Side-chain preferences of a nanobody against a Ferrovum YhbY family protein

The surface covered by this nanobody combined helices and loops of a YhbY family RNA-binding protein from Ferrovum. It offered a nonpolar patch of methionine, leucine, isoleucine and alanine side chains, bordered by glycine-containing loops, acidic residues and an arginine. All structures and outcomes described here came from a model that predicts structure, and none was tested experimentally.

Target sequence: MVPVVVPPLKLPEMGATLELTVAERVRLRQEAHRLNPVVLMGQSGMTEALLLEIERALRAHGLIKVKASGVDTVEARSALANILTQRLSAASVQQIGKILVLYRPR

Starting nanobody sequence: EVKLVESGGGLVQPGGSLRLSCAASGFTISNYVSGWYRQTPGKQRDLVADILFDGLTNYGDSVKGRFTISRDNTKNTVYLQMNSLKPEDTAVYYCAALTVASGSRLYWGQGTQVTVSS

Co-folded model of the target and the binder:
């Protein structure tokens, strides 16, 4: 039986960055190679709507790329990745230019 | 010039309260993800609390229920109300701000010491 109404998307209540083993990180980098970004950060900035979009993508795919086109420095992109992973209970697998590779087991 | 200035740190007894302030100048704080981090010697900075562009807050596990982050856009200031303080809360507290707009940067304040001791 397929539900008529999809439950509202929720952000994780408590944020703790997911830790990856070395083996998991290697495997996920290899898997990420073939992916295209599924979330493009726009001009709206860091909002609940952006977090819910990323949450939806993590629930659907587990391993995703987020394009952070407006975030120009490595330091700022790393800080962004830390904020995202802590709030979404996810891991940062890799940073490729302005692309953040994020993972959370489905 | 972009600047973050923390204040409100100090020495307090266990069970006490402090209110930290982070006054921003040179930019509008509500256009940034802003927050508080803390660091003890030899360790990395840990998230205490942050607040998004639209006001959505988040807290570290060890402070949830005791600390409250808030932002006053008219004063361009972010606050951390710290209640029920424990010796484990002893650290240097840093204010930070990050935008994701073009030309974004990560800014840090100079830090303010909080010491919780009998």

In the starting design, which served as the first lead, CDR2 lay across target residues G45 to L51, and binder D50 formed a salt bridge with target R87. CDR3 set L98, V100 and L106 against a neighbouring area that included target M41, V71 and the helical stretch from E75 to L80. Binder V33 in CDR1 met target M46 and I83, while framework residues L47 and K64 reached target Q86 and M14, respectively.

Round 1 tried L106Y in CDR3, which was predicted to weaken binding greatly. The leucine had rested against target E75 and A79, whereas the tyrosine variant could not be placed reliably on the target. A rigid ring with a polar tip may have fitted this helix face poorly, but no dependable structure showed how. The starting design remained the current lead.

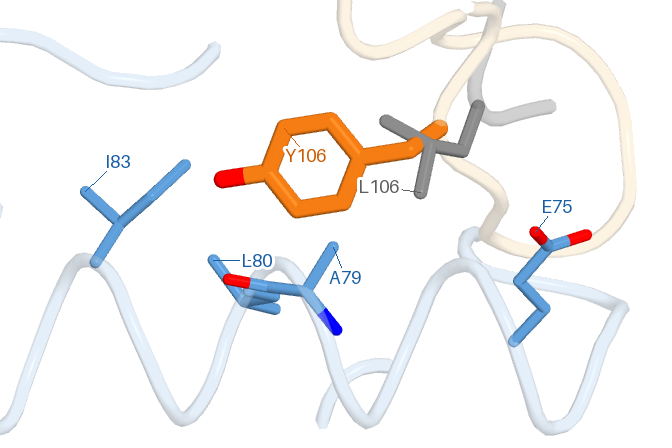
L106Y is overlaid on the earlier pose near target E75, A79, L80 and I83, with the old side chain in gray, the new one in orange and target residues in blue. These views use one predicted model apiece and draw its polar contacts as dashes; the text goes by what most predictions agree on, which may be fewer bonds.

In round 2, the CDR2 substitution F53T was predicted to improve binding. The phenylalanine had lain against target G45 and M46, with its main chain hydrogen-bonded to that of M46. Threonine kept this link and added a hydrogen bond to the M46 backbone. The exposed loop backbone probably suited a small hydroxyl-bearing side chain better than a ring. F53T was carried forward.

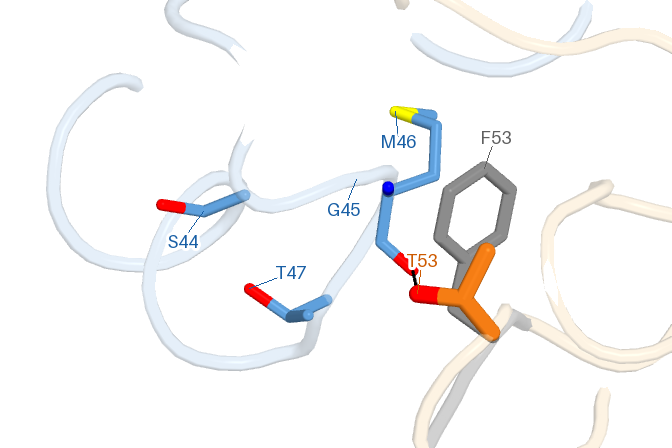
F53T is shown beside target S44, G45, M46 and T47.

N58G, in round 3, was predicted to leave binding about the same. Removing this CDR2 side chain replaced its contact with target R87 by only glancing approaches to R87 and M14, while binder L47 came against target M14. The asparagine apparently contributed little that could not be made up elsewhere. The substitution was not adopted in this round.

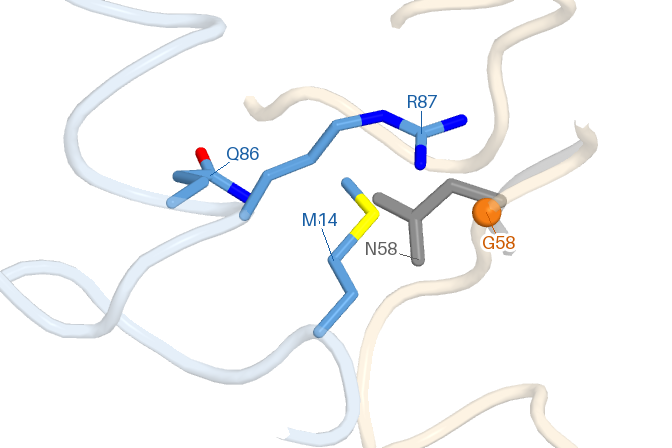
N58G is shown with target M14, Q86 and R87.

Round 4 combined L56N/N58G in CDR2, and the pair was predicted to strengthen binding. Binder L56 had leaned on target E48 and bonded to R87 through its backbone. Asparagine gave up the E48 contact, kept the backbone bond and added a side-chain hydrogen bond to R87, which binder G58 only grazed. Framework L47 gained contact with target N82 and I83 and a backbone hydrogen bond to Q86, although binder V33 lost target I83 and binder S104 lost its bond to target G70. Because N58G alone had been neutral, the polar side chain at 56 was the likelier cause, but it may have needed the glycine nearby. Both substitutions entered the current lead.

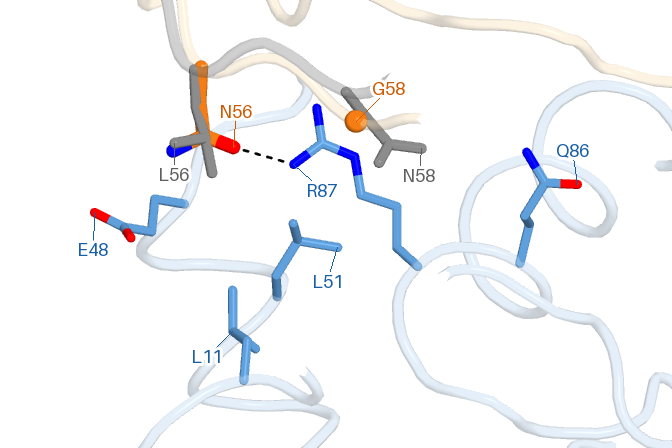
L56N/N58G is shown among target L11, E48, L51, Q86 and R87.

Restoring phenylalanine with T53F in round 5 was predicted to impair binding. The ring spread over target S44, G45 and M46 and the main-chain pairing survived, but threonine's additional bond to M46 disappeared. Binder D61, K64 and S102 also lost hydrogen bonds to target G15, E13 and Q43, respectively, while binder S104 regained its bond to G70. As in round 2, hydrogen bonding to this loop seemed more useful than covering it. T53 stayed.

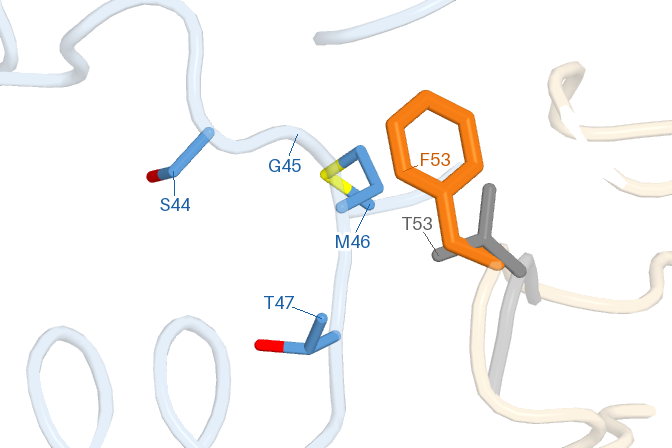
T53F is shown against target residues S44 to T47.

Round 6 introduced D50Y in CDR2, and predicted binding weakened sharply. Tyrosine touched target M14 and R87 and hydrogen-bonded to the arginine, but the salt bridge was gone, and binder L52 lost contact with target L51 and R87. A new salt bridge from binder K64 to target E13 did not compensate. Both the lost charge and the added bulk plausibly mattered, and the current lead kept D50.

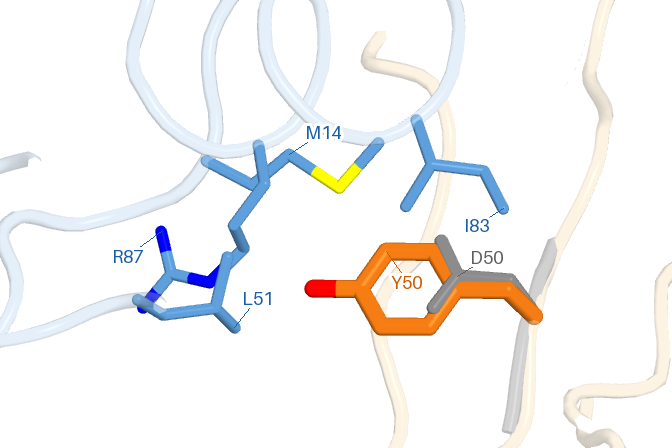
D50Y is shown with target M14, L51, I83 and R87.

L52N, the substitution in round 7, was predicted to impair binding severely. This CDR2 leucine had nestled among target M46, T47, L51 and R87, all of which asparagine merely brushed. Binder T53 lost its hydrogen bonds to target M46, and binder D54 left T47 and sat near the like-charged target E48. The leucine's nonpolar bulk appeared to seat the surrounding loop, and it was retained.

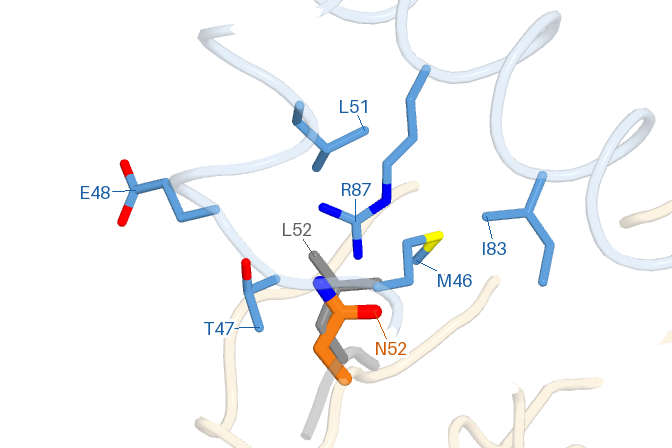
L52N is shown amid target M46, T47, E48, L51, I83 and R87.

In round 8, R105S in CDR3 was predicted to strengthen binding. The arginine had made no consistent contact with the target, and serine only skimmed target G70, V71, D72 and A76. These contacts did not explain the gain, though a short side chain may have been easier to accommodate at the edge of the interface. R105S joined the current lead.

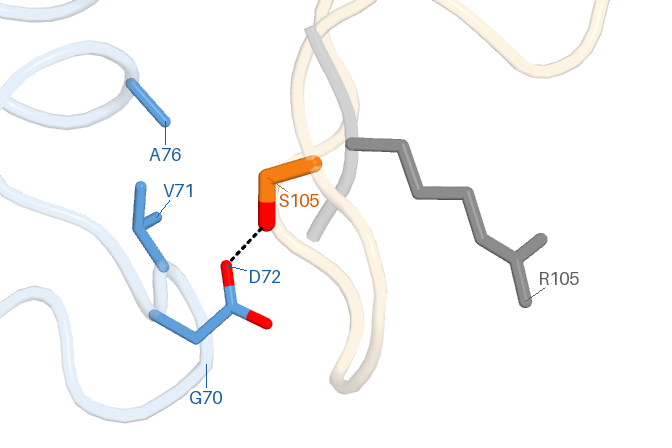
R105S is shown near target G70, V71, D72 and A76.

Round 9 tested D54Q in CDR2, which was predicted to weaken binding. Glutamine preserved the hydrogen bond to the backbone of target E48 but no longer rested on T47. Binder T53 lost its bonds to target M46, and binder L52 drew away from target L51. Although the substitution removed a negative charge near a glutamate, the shorter aspartate seemed to hold the loop in a better position. D54 was kept.

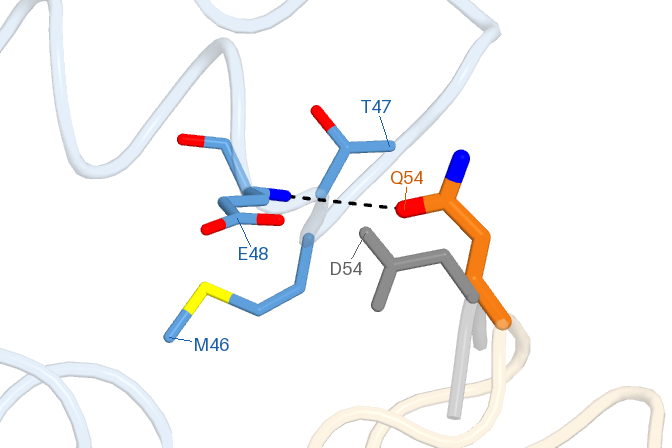
D54Q is shown alongside target M46, T47 and E48.

With L52R in round 10, binding was predicted to weaken greatly. No trustworthy pose emerged to compare with leucine's fit among target M46, T47, L51 and R87. A long, positively charged side chain would presumably be unwelcome in a largely nonpolar site next to the target's own arginine. The current lead was unchanged.

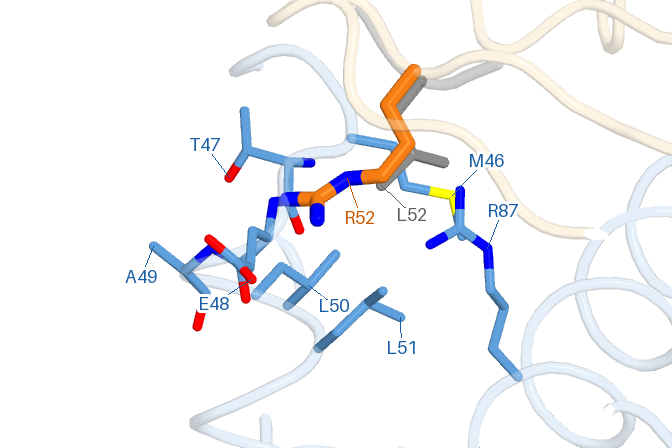
L52R is superimposed on the earlier pose, with target residues M46 to L51 and R87.

Round 11 made the CDR3 substitution S105Y, which was predicted to impair binding. Serine's faint contacts around target G70 to D72 and A76 vanished, and tyrosine found no lasting partner. Like arginine, it was large and fared worse than serine, suggesting a size preference that the contacts alone could not establish. S105 remained.

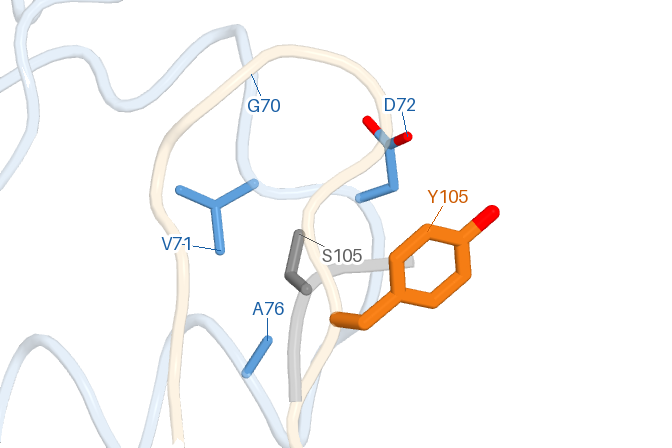
S105Y is shown with target G70, V71, D72 and A76.

T57P/V100L, in round 12, made little difference to predicted binding. In CDR2, proline maintained the backbone hydrogen bond from position 57 to target R87. In CDR3, leucine still met target M41 and L80 but exchanged G45 and V71 for Q43 and M46, while binder L98 lost target A79. This looked like an even trade, although opposing effects of the two substitutions could not be excluded. Neither was adopted.

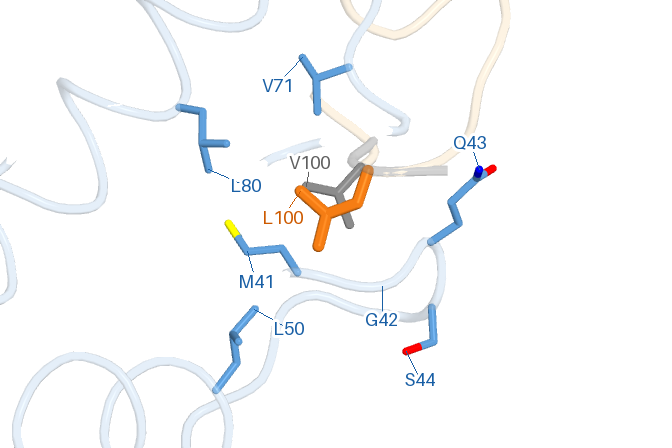
V100L is shown near target residues M41 to S44, L50, V71 and L80.

In round 13, G58D was predicted to weaken binding. Aspartate made fuller contact with target R87 than glycine had, but binder T57 lost its backbone bond to that arginine, and framework D61 lost its hydrogen bonds to target G15. Any attraction from another negative charge near R87 was apparently outweighed by disturbance of these neighbours. The current lead kept G58.

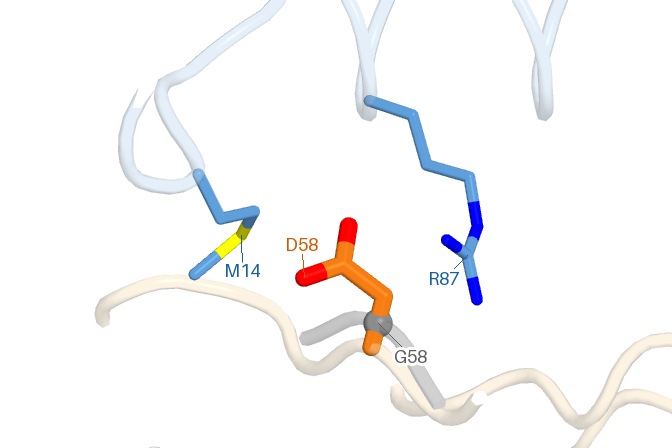
G58D is shown beside target M14 and R87.

Round 14 paired L52W/N56Q in CDR2 and was predicted to impair binding severely. The nanobody shifted on the target. Tryptophan left target M46 and T47 and lay against the target's L11, E48, L51, L52 and R87, while glutamine touched L11 and lacked asparagine's hydrogen bonds to R87. Binder V33 lost target M46, and binder L47 moved from target N82 and I83 to M14 and R87. The large indole may have forced the shift, but the effects of the two substitutions were not separated. Both were dropped.

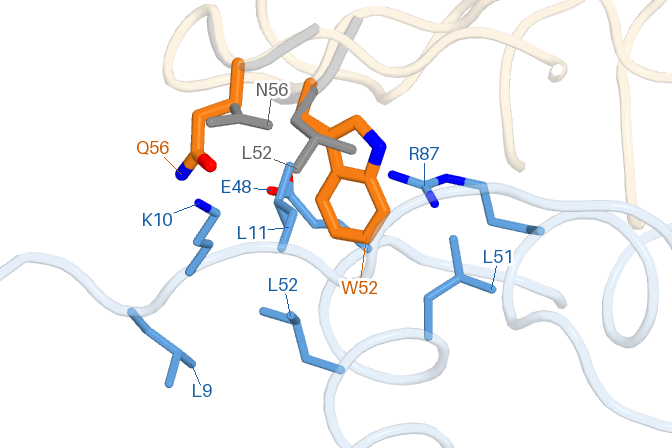
L52W/N56Q is shown with the old binder overlaid on the new pose, near target L11, E48, L51, L52 and R87.

Predicted binding was essentially unchanged by V100I in round 15. Isoleucine preserved this CDR3 position's contacts with target M41, G45, V71 and L80 and also reached M46. The nonpolar patch seemed to have room for an extra carbon without rewarding it. V100 stayed in the current lead.

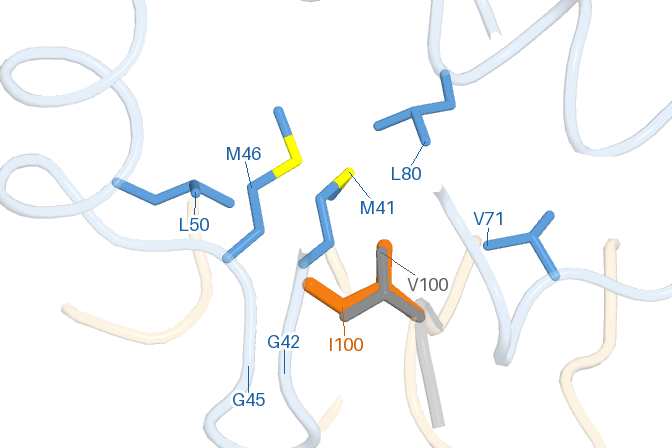
V100I is shown among target M41, G45, M46, V71 and L80.

Round 16 tried T99N in CDR3, with no appreciable effect on predicted binding. Threonine and asparagine each made only marginal contact with target V71, so this exchange of small polar side chains probably had little at the interface to alter. It was not carried forward.

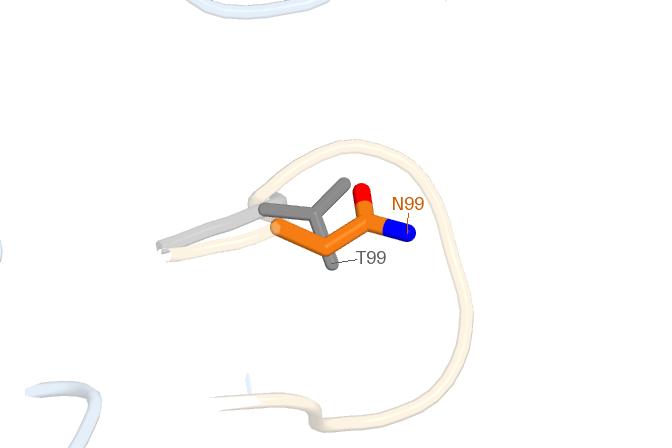
T99N is shown with no target residue close enough to be drawn.

In round 17, T57P/L106F was predicted to impair binding. This time proline lost the CDR2 backbone bond to target R87. In CDR3, phenylalanine stayed against target A76 and A79 but gave up E75. Binder D61 and L47 also lost their links to target G15 and N82, respectively, despite a new salt bridge between binder K64 and target E13. The neutral pair in round 12 and the tyrosine in round 1 cast suspicion on the aromatic ring, but L106F was not tested alone. Neither substitution was kept.

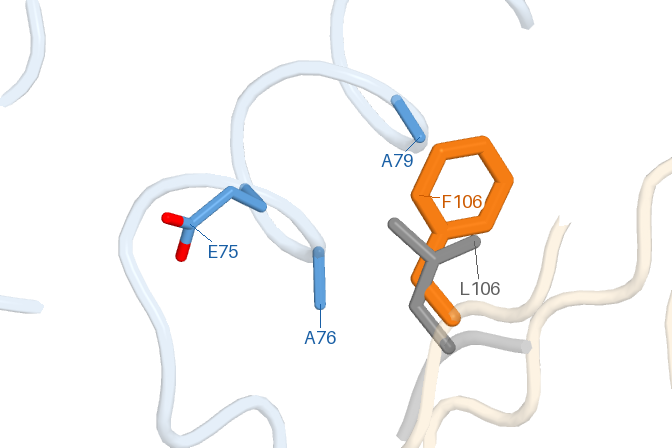
L106F is shown against target E75, A76 and A79.

L52I, in round 18, was predicted to weaken binding. Isoleucine still contacted target M46 and T47 but missed L51 and R87, and binder T57 lost its backbone bond to R87. Since the two side chains are alike in size and hydrophobicity, the position of the branch probably determined whether the site could be spanned. Leucine was retained.

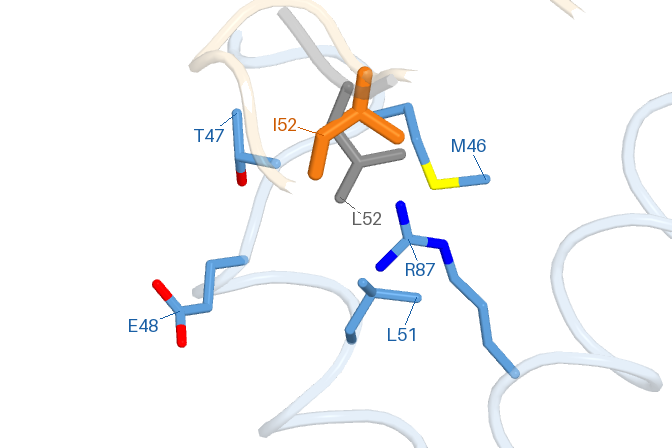
L52I is shown with target M46, T47, E48, L51 and R87.

Round 19 introduced L106P, which was predicted to impair binding greatly. Proline touched target E75 and A76 but not A79. Binder S102 and S105 gained backbone hydrogen bonds to target G70 and T73, while framework D61 and K64 lost their bonds to target G15 and E13. Proline's short reach and constrained backbone may have altered how CDR3 sat on the helix, with effects across the interface. L106 stayed.

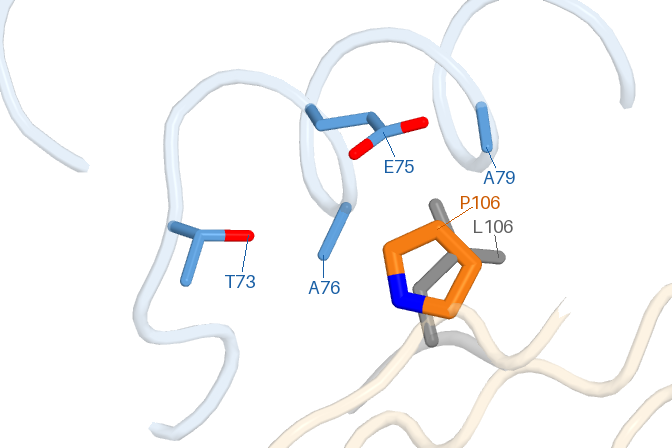
L106P is shown near target T73, E75, A76 and A79.

The best design overall was the lead established in round 8, carrying F53T/L56N/N58G/R105S. Together these substitutions were predicted to strengthen binding greatly over the start, and the interface was modelled with confidence.

Final nanobody sequence: EVKLVESGGGLVQPGGSLRLSCAASGFTISNYVSGWYRQTPGKQRDLVADILTDGNTGYGDSVKGRFTISRDNTKNTVYLQMNSLKPEDTAVYYCAALTVASGSSLYWGQGTQVTVSS

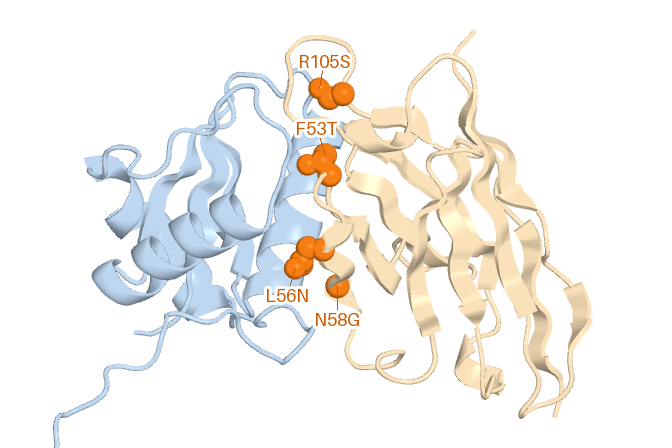
The whole final complex is shown with the target in pale blue, the binder in pale orange and the side chains that differ from the start as orange spheres.

The predictions favored a CDR2 closely fitted to target R87 and the segment from G45 to L51. Around the arginine, that meant a salt bridge from binder D50, hydrogen bonds from N56 and the backbone of position 57, and glycine in preference to aspartate at 58. Binder position 52 called for leucine, which outperformed polar, charged and differently branched replacements. Short polar side chains at binder T53 and D54 suited the exposed backbone of target M46 and E48.

In CDR3, the predictions favored aliphatic side chains over the target's nonpolar patch, especially binder L106 against target E75, A76 and A79. Binder position 100 accepted valine or isoleucine, 99 accepted threonine or asparagine, and 105 did best with serine. Binder V33, L47, D61, K64, L98, S102 and W108 also contacted the target but were never varied, so their preferences remained unknown. The changes to avoid, on these predictions, were aromatic rings at binder positions 50, 53, 105 and 106, glutamine at 54, proline at 106 and any of the tested departures from leucine at 52.